Fitting a helical minibinder to a STAS/SEC14 domain protein

How can a small protein cover an oily surface that is interrupted by charged and hydrogen-bonding groups? That is the problem posed by this site, formed mostly by helices, on a STAS/SEC14 domain-containing protein from the bacterial candidate phyla.

Target sequence: MPGSSVITYKGKRIVFNDFADATTEEIIATIKQAEELIRTQPPESVYIITDTSGNSMYNKEVAAAFKEFVAGNKPYVKMSVVIGLDRIKKVLYDAVILFSKRKNLITMNTLEEAKEFLAKQP

Starting binder, a 76-residue minibinder: QKYSKEEIILLQDFINVLQEAKDKTKDPEMKKIYQKILDVLKKAASSSSSKVDSKKVKKASDSAKFFAAIIYAIFQ

Backbone model:
Amino acid sequence: MPGSSVITYKGKRIVFNDFADATTEEIIATIKQAEELIRTQPPESVYIITDTSGNSMYNKEVAAAFKEFVAGNKPYVKMSVVIGLDRIKKVLYDAVILFSKRKNLITMNTLEEAKEFLAKQP
Amino acid sequence: QKYSKEEIILLQDFINVLQEAKDKTKDPEMKKIYQKILDVLKKAASSSSSKVDSKKVKKASDSAKFFAAIIYAIFQ
């Protein structure tokens, strides 16, 4: 079920953004929830996992909402992991991350991998 | 590793959308970035043994457009 929530895993507070198979309305509502969980925290302090599985990201309204969401979260993020990408989307995202020179954004295959990775961060 | 026909369609849709974004931007730094990403995608597409008519998947084209917008936000 789409939505933004907090996972506490091995002592780490992780904001989990579930956009899997979400409708436009669910995406916008999840973004609003996520903004409250992320942008109320100290700068460079937030661990994030974002699930982008399925066919949820394909209209102009969603693209505009995600654009603002990504840009506005940037000052708060300590480490962010994107999951749920198919092989082609992963090729695209990895290239974007590489050329952006952002070191606090990566992709992984599964939620469990993402949780374990974030648990090991300082 | 070779991609399926559906994967090549999506890859070509991303290429088309990013080429348009590169052609339209007035920011020379973003033009360079778009070209670097395009080079990666074009290399992936050219190494595949599958050939696909790039005009068959409307749904994949819409997805590519919206990923391109998100890419732009990552660079801001």

The binder's first helix lies against target Arg87, Ile88, Lys89 and Leu92. Its second meets target Leu92, Ala95, Val96 and Phe99, and its third reaches from target Tyr58 across Tyr93 to Leu105. All structures and outcomes here are computed predictions, judged at the interface, and none is measured. Every edit is in the binder, and each variant is made from and compared with the reference, the best design up to that point.

What follows from p.Leu11Pro with p.Ile37Phe, given that binder Leu11 rests on target Ile88 and binder Ile37 on target Val96 and Phe99? The variant scores far below the reference, and no reliable bound arrangement emerges. Proline may disrupt the first helix, or phenylalanine may crowd the second, but their effects cannot be separated.

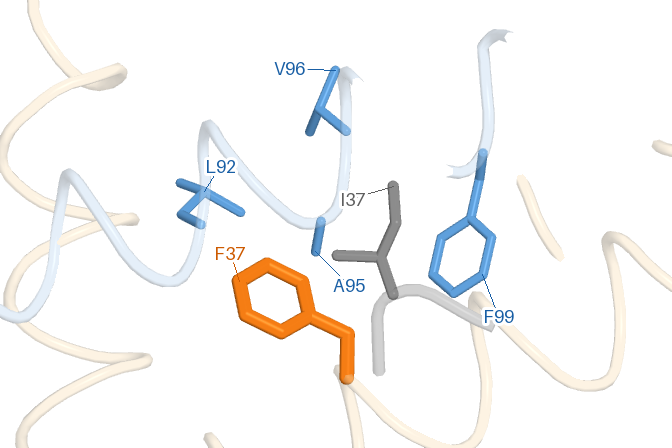
The p.Ile37Phe edit, overlaid on the earlier design's pose near target Leu92, Ala95, Val96 and Phe99, with the old side chain gray, the new one orange and target residues blue. These views use one predicted model apiece and draw its polar contacts as dashes; the description keeps to bonds found in a majority of the models.

How does p.Leu11Val alone affect the binder's contact with target Ile88? The modelled interaction gets weaker. Valine still touches Ile88, but it is shorter and less suited to a helix than leucine, so it probably covers this nonpolar side chain less well.

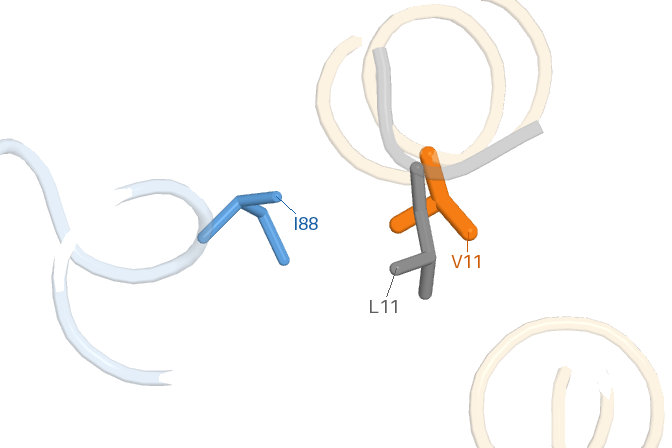
The p.Leu11Val edit beside target Ile88.

Binder Glu7 forms a salt bridge with target Arg87 and touches Ile88, while binder Ile74 lies against target Val96 and Leu105. What do p.Glu7Phe and p.Ile74Val do together? The result is computed to be highly unfavorable, and the binder's placement becomes uncertain. Phenylalanine cannot pair with arginine's charge as glutamate does, and valine offers less nonpolar surface, so either edit could be responsible.

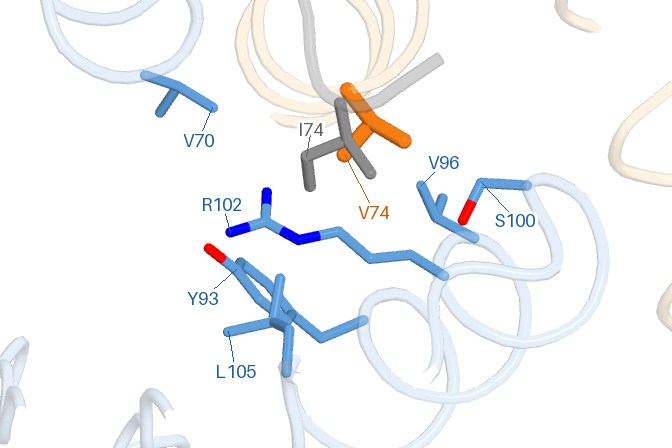
The p.Ile74Val edit among target Val70, Tyr93, Val96 and Leu105.

What happens when p.Leu11Val, at the contact with target Ile88, is joined by p.Lys59Tyr, at a binder loop position with no consistent partner? Predicted affinity decreases. Val11 still meets Ile88, Tyr59 finds no lasting contact, and binder Leu41 loses touch with target Leu92. Since valine alone is also unfavorable, it may account for this result.

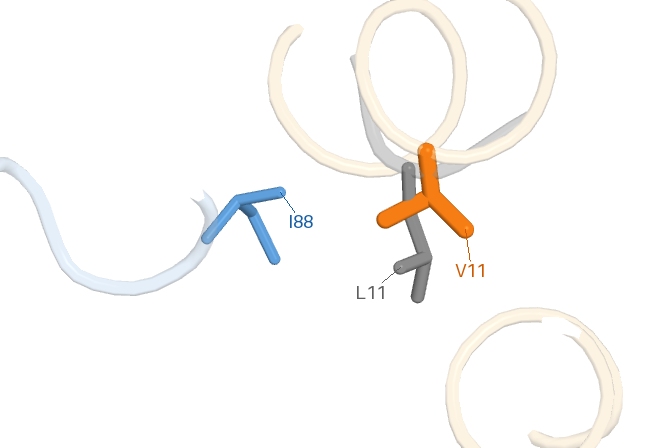
The p.Leu11Val edit next to target Ile88.

Binder Leu10 also leans on target Ile88. How does p.Leu10Glu fare? The modelled interaction gets stronger, and this variant becomes the reference. Glu10 keeps the Ile88 contact and adds a salt bridge to target Lys89, although it also comes near the negative charge of target Asp86. A side chain with a carbon stem and a polar tip seems to suit this border between oily and charged surface.

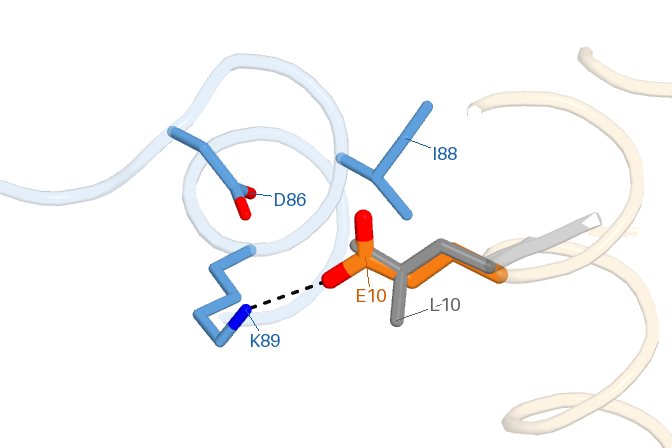
The p.Leu10Glu edit with target Asp86, Ile88 and Lys89.

Binder Glu10 now sits among target Asp86, Ile88 and Lys89, and binder Leu41 touches target Leu92. What comes of p.Glu10Leu with p.Leu41Tyr? The variant scores far below the reference. Leu10 retains only Ile88, while Tyr41 meets target Val91 and Leu92 and hydrogen-bonds to the Leu92 backbone. Binder Ala69 also gains target Ala63. Undoing the previous gain probably explains part of the drop, and the bulky tyrosine may add to it despite its new contacts.

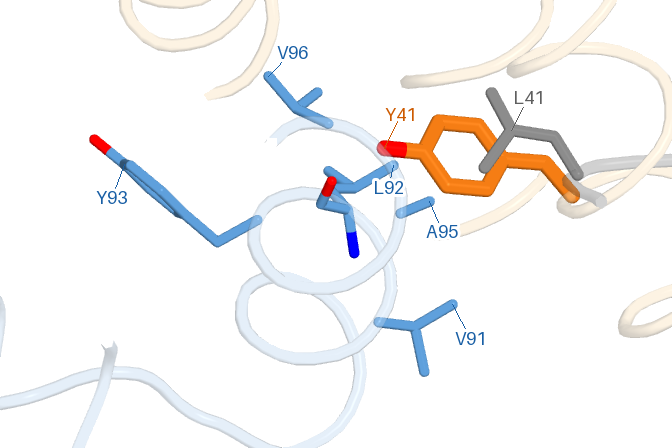
The p.Leu41Tyr edit near target Val91, Leu92, Ala95 and Val96.

In the third helix, binder Phe67 lies against target Lys89 and Tyr93, and binder Ile71 against target Leu92 and Val96. What is the effect of p.Phe67His with p.Ile71Val? Predicted affinity increases, and both edits join Glu10 in the reference. His67 keeps those partners and adds a hydrogen bond to Tyr93, while Val71 still touches Leu92 and Val96. Binder Ile70 and Ile74 now reach Tyr93 too. The smaller side chains may let the helix settle closer, though neither edit can be credited alone.

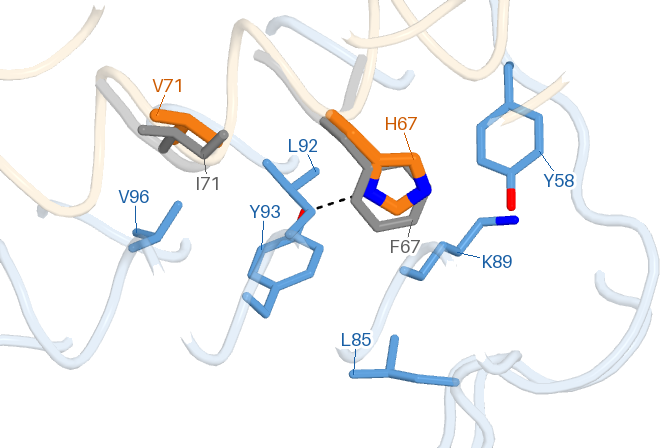
The p.Phe67His and p.Ile71Val edits with target Lys89, Leu92, Tyr93 and Val96.

How does the binder respond to p.Glu7Ser with p.Phe14Leu, where Glu7 pairs with target Arg87 and touches Ile88, and Phe14 spans target Ile88, Lys89 and Leu92? The change is computed to be strongly unfavorable, leaving no dependable model of the complex. Serine is short and uncharged, and leucine lacks the ring's broad face, so both could loosen the first helix's hold.

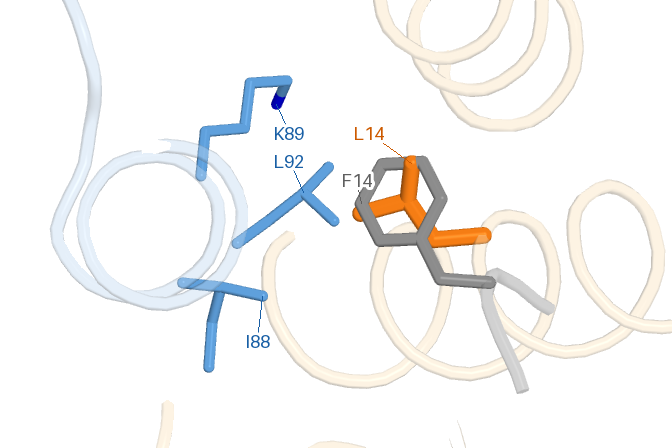
The p.Phe14Leu edit beside target Ile88, Lys89 and Leu92.

Binder Tyr3, in the N-terminal loop, covers target Arg87 and Ile88, and binder Ile74 contacts target Tyr93, Val96 and Leu105. What do p.Tyr3Ala and p.Ile74Phe bring? The modelled interaction gets much weaker. Ala3 only grazes Arg87, and Phe74 gives up Tyr93 while adding target Val70 and Arg102. Binder Ile37 loses target Val96, and binder Ser63 and Phe66 leave target Tyr58, although binder Lys65 and Ala69 gain contacts. Lost cover at one end and a ring that shifts the third helix are both plausible causes.

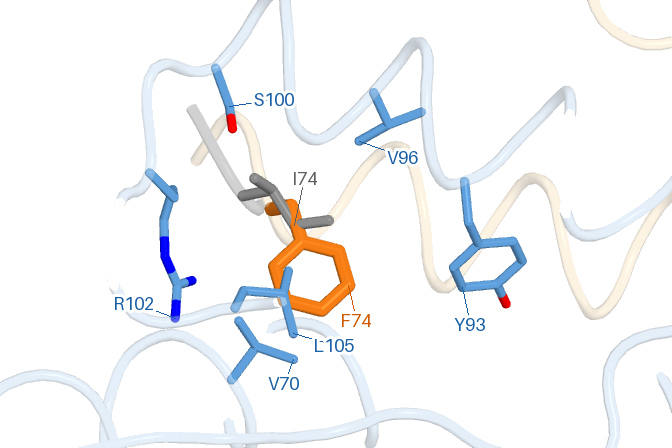
The p.Ile74Phe edit among target Val70, Tyr93, Val96, Arg102 and Leu105.

What results from p.Ile37Glu with p.Ala69Lys, when binder Ile37 sits on target Val96 and Phe99 and binder Ala69 just brushes target Lys67? The variant scores far below the reference, and its bound position cannot be trusted. Glutamate would press a charge against nonpolar surface, and lysine could bring like charges together. Either may contribute.

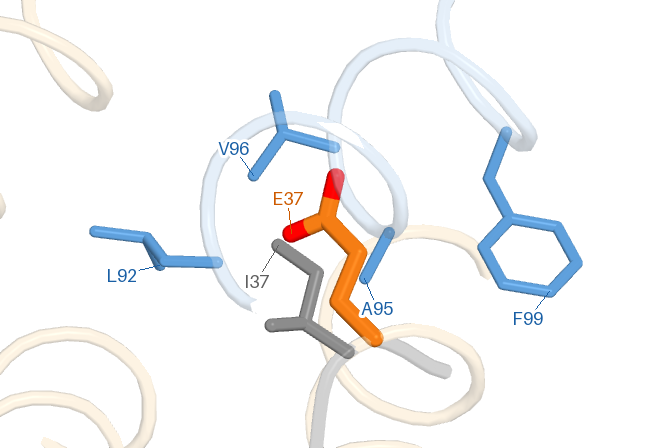
The p.Ile37Glu edit near target Leu92, Ala95, Val96 and Phe99.

Binder Tyr3 and Glu7 both engage target Arg87 and Ile88, with Glu7 supplying the salt bridge. How do p.Tyr3Phe and p.Glu7Asn play out? Predicted affinity decreases sharply. Both new residues touch Ile88, but neither holds Arg87. Farther away, binder Asp62 loses target Tyr58 and binder Ile70 loses target Val70. Removing the hydroxyl and the negative charge together probably deprives the arginine of useful polar partners.

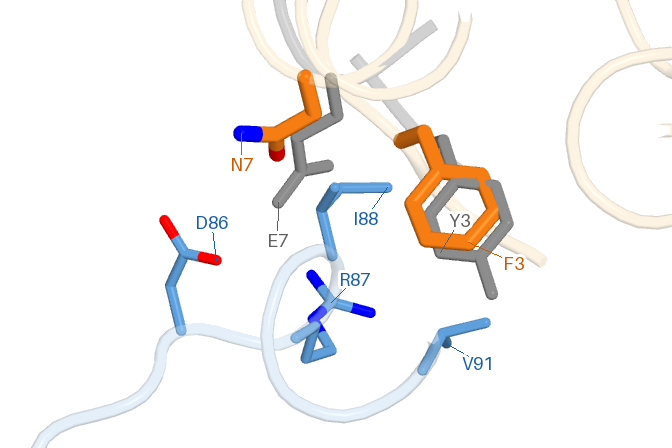
The p.Tyr3Phe and p.Glu7Asn edits with target Asp86, Arg87, Ile88 and Val91.

Binder Lys65, on the third helix, has no regular partner on the target. What does p.Lys65Arg do? The variant scores about level with the reference and is not adopted. Arg65 reaches target Tyr58 as binder Ser63 leaves it, and other contacts along the helix come and go. These exchanges appear to cancel out.

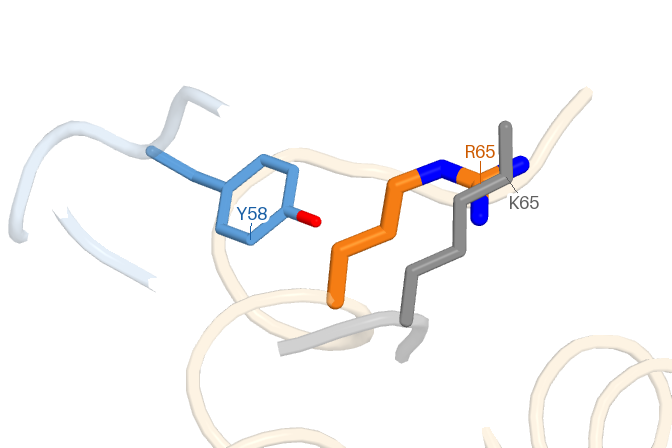
The p.Lys65Arg edit beside target Tyr58.

What does p.Glu10Gln change, given that binder Glu10 touches target Ile88, pairs with Lys89 and lies close to Asp86? Predicted affinity holds steady, and Glu10 stays. Gln10 keeps Ile88 and gives up the salt bridge, but it replaces the like-charge encounter with a hydrogen bond to Asp86. The advantage over leucine therefore seems to come from a polar tip, which need not be charged.

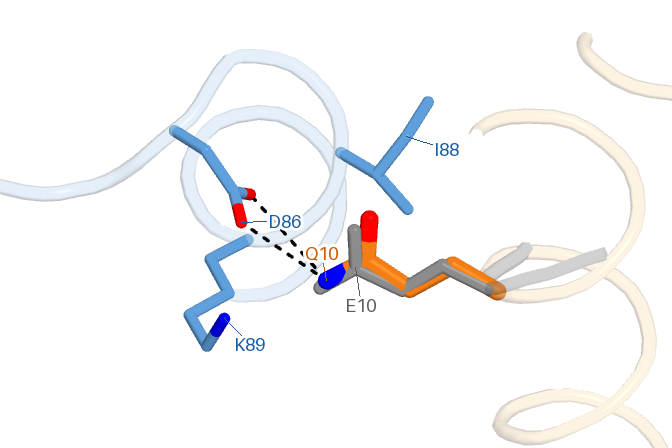
The p.Glu10Gln edit with target Asp86, Ile88 and Lys89.

Binder Leu18 makes glancing contact with target Leu92, and binder Tyr72 lies along target Lys67. What follows from p.Leu18Ala with p.Tyr72Lys? The pair is computed to be roughly neutral, and the reference stands. Neither new residue keeps a regular partner, and binder Val71 loses Leu92, while binder Gln76 gains a backbone hydrogen bond to target Lys74. The original side chains probably contribute little, or the new bond offsets their loss.

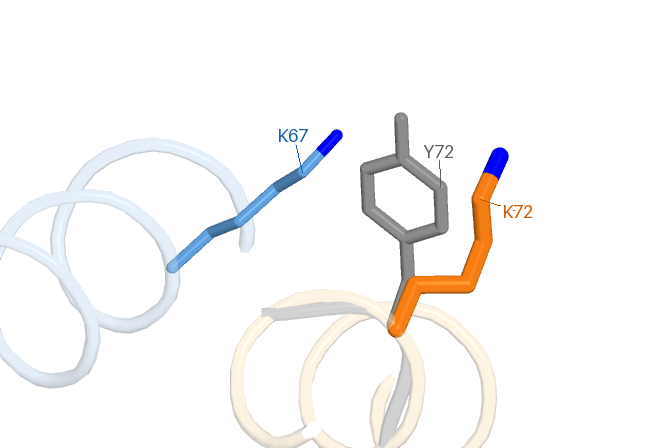
The p.Tyr72Lys edit beside target Lys67.

Near the binder's C terminus, Phe75 meets target Val96, Phe99 and Ser100. How does p.Phe75Met compare? The modelled interaction is essentially unchanged, so Phe75 remains. Met75 keeps only Val96, binder Ile37 moves from target Phe99 to Ala95, and contacts around target Tyr58 reshuffle. A flexible nonpolar chain seems adequate here, although the contacts do not explain why the losses cost so little.

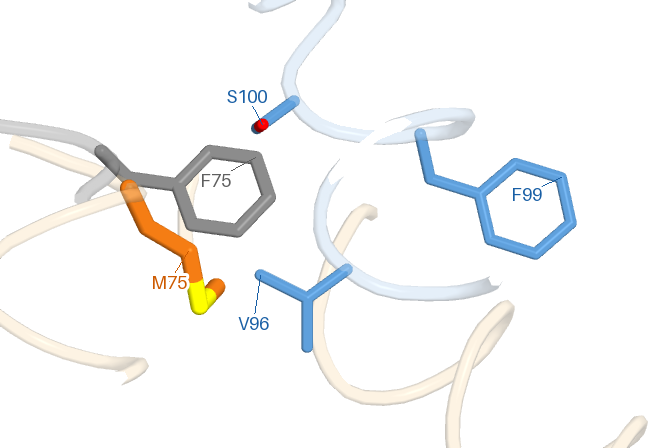
The p.Phe75Met edit with target Val96, Phe99 and Ser100.

Binder His67 touches target Lys89 and Tyr93 and hydrogen-bonds to the latter. What is the effect of p.His67Leu? Predicted affinity decreases. Leu67 keeps both neighbors and adds target Leu92, but it cannot form the hydrogen bond. Binder Ala69 gains target Lys67, while binder Ile70, Val71 and Ile74 lose target Val70, Leu92 and Tyr93, respectively. This suggests that histidine's polar ring helps seat the helix, and that it contributed to the earlier gain alongside Val71.

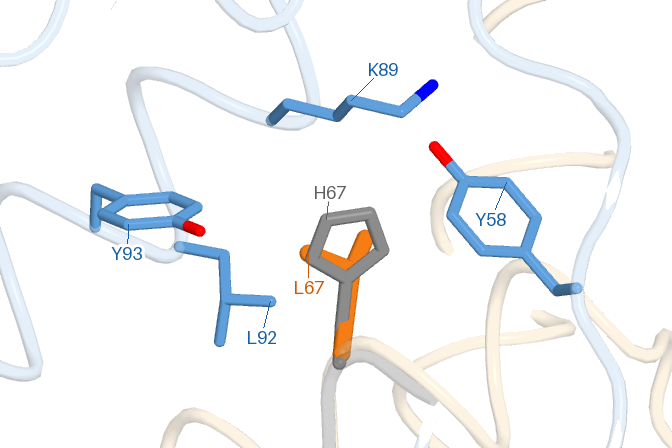
The p.His67Leu edit among target Tyr58, Lys89, Leu92 and Tyr93.

How does p.Tyr72Lys behave alone, replacing the binder ring that lies against target Lys67? It scores on a par with the reference and is not kept. Lys72 brings its positive charge near Lys67, while binder Gln76 again forms a backbone hydrogen bond to target Lys74. Water may screen the repulsion at this edge. The result also implies that p.Leu18Ala had little effect in the earlier pair.

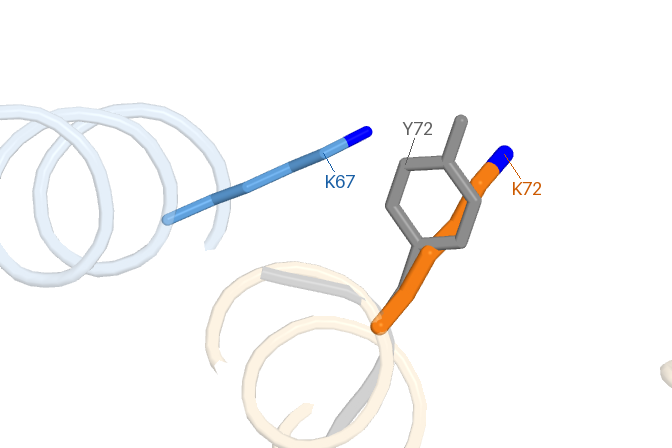
The p.Tyr72Lys edit next to target Lys67.

Binder Leu41 contacts target Leu92, and binder Phe66 nestles among target Tyr58, Val62, Ala63 and Phe66. What do p.Leu41Met and p.Phe66His do together? Predicted affinity stays about the same, and neither edit is carried forward. Met41 preserves the Leu92 contact. His66 keeps target Phe66 but trades its other partners for Ser56 and Met57, hydrogen-bonding to the Met57 backbone, while neighboring contacts shift. The new polar bond may compensate for lost nonpolar contact.

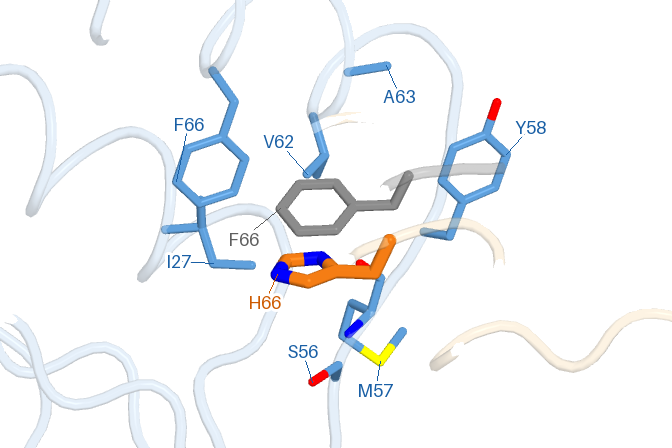
The p.Phe66His edit near target Ser56, Met57, Tyr58, Val62, Ala63 and Phe66.

The best design overall carries p.Leu10Glu, p.Phe67His and p.Ile71Val. It scores far above the starting binder, and its interface is predicted with confidence.

Final sequence: QKYSKEEIIELQDFINVLQEAKDKTKDPEMKKIYQKILDVLKKAASSSSSKVDSKKVKKASDSAKFHAAIVYAIFQ

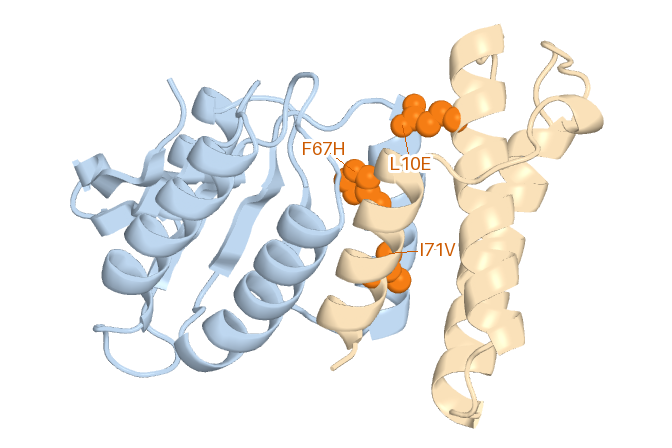
The whole final complex, with the target pale blue, the binder pale orange and the side chains that differ from the start as orange spheres.

For this target, the predictions favor nonpolar cover over Ile88, Leu92, Val96 and Phe99, combined with polar partners for the groups around them. In the binder, that cover comes from Leu11, Phe14, Ile37, Leu41, Val71, Ile74 and Phe75. The clearest preferences are leucine over valine at binder position 11, glutamate or glutamine over leucine at 10, and histidine over leucine at 67, where it can hydrogen-bond to target Tyr93.

The predictions also favor keeping binder Tyr3 and Glu7 around target Arg87, and leaving Phe14, Ile37 and Ile74 as they are, although that evidence comes only from paired edits. With the same caveat, avoid proline in the first helix, a charge at binder position 37, and aromatic rings at 37, 41 or 74. Binder positions 18, 65, 66, 72 and 75 tolerate the replacements tried, as does 41 with methionine. Extra contacts alone do not assure higher predicted affinity, and the models favor side chains whose size and polarity match the patch they face.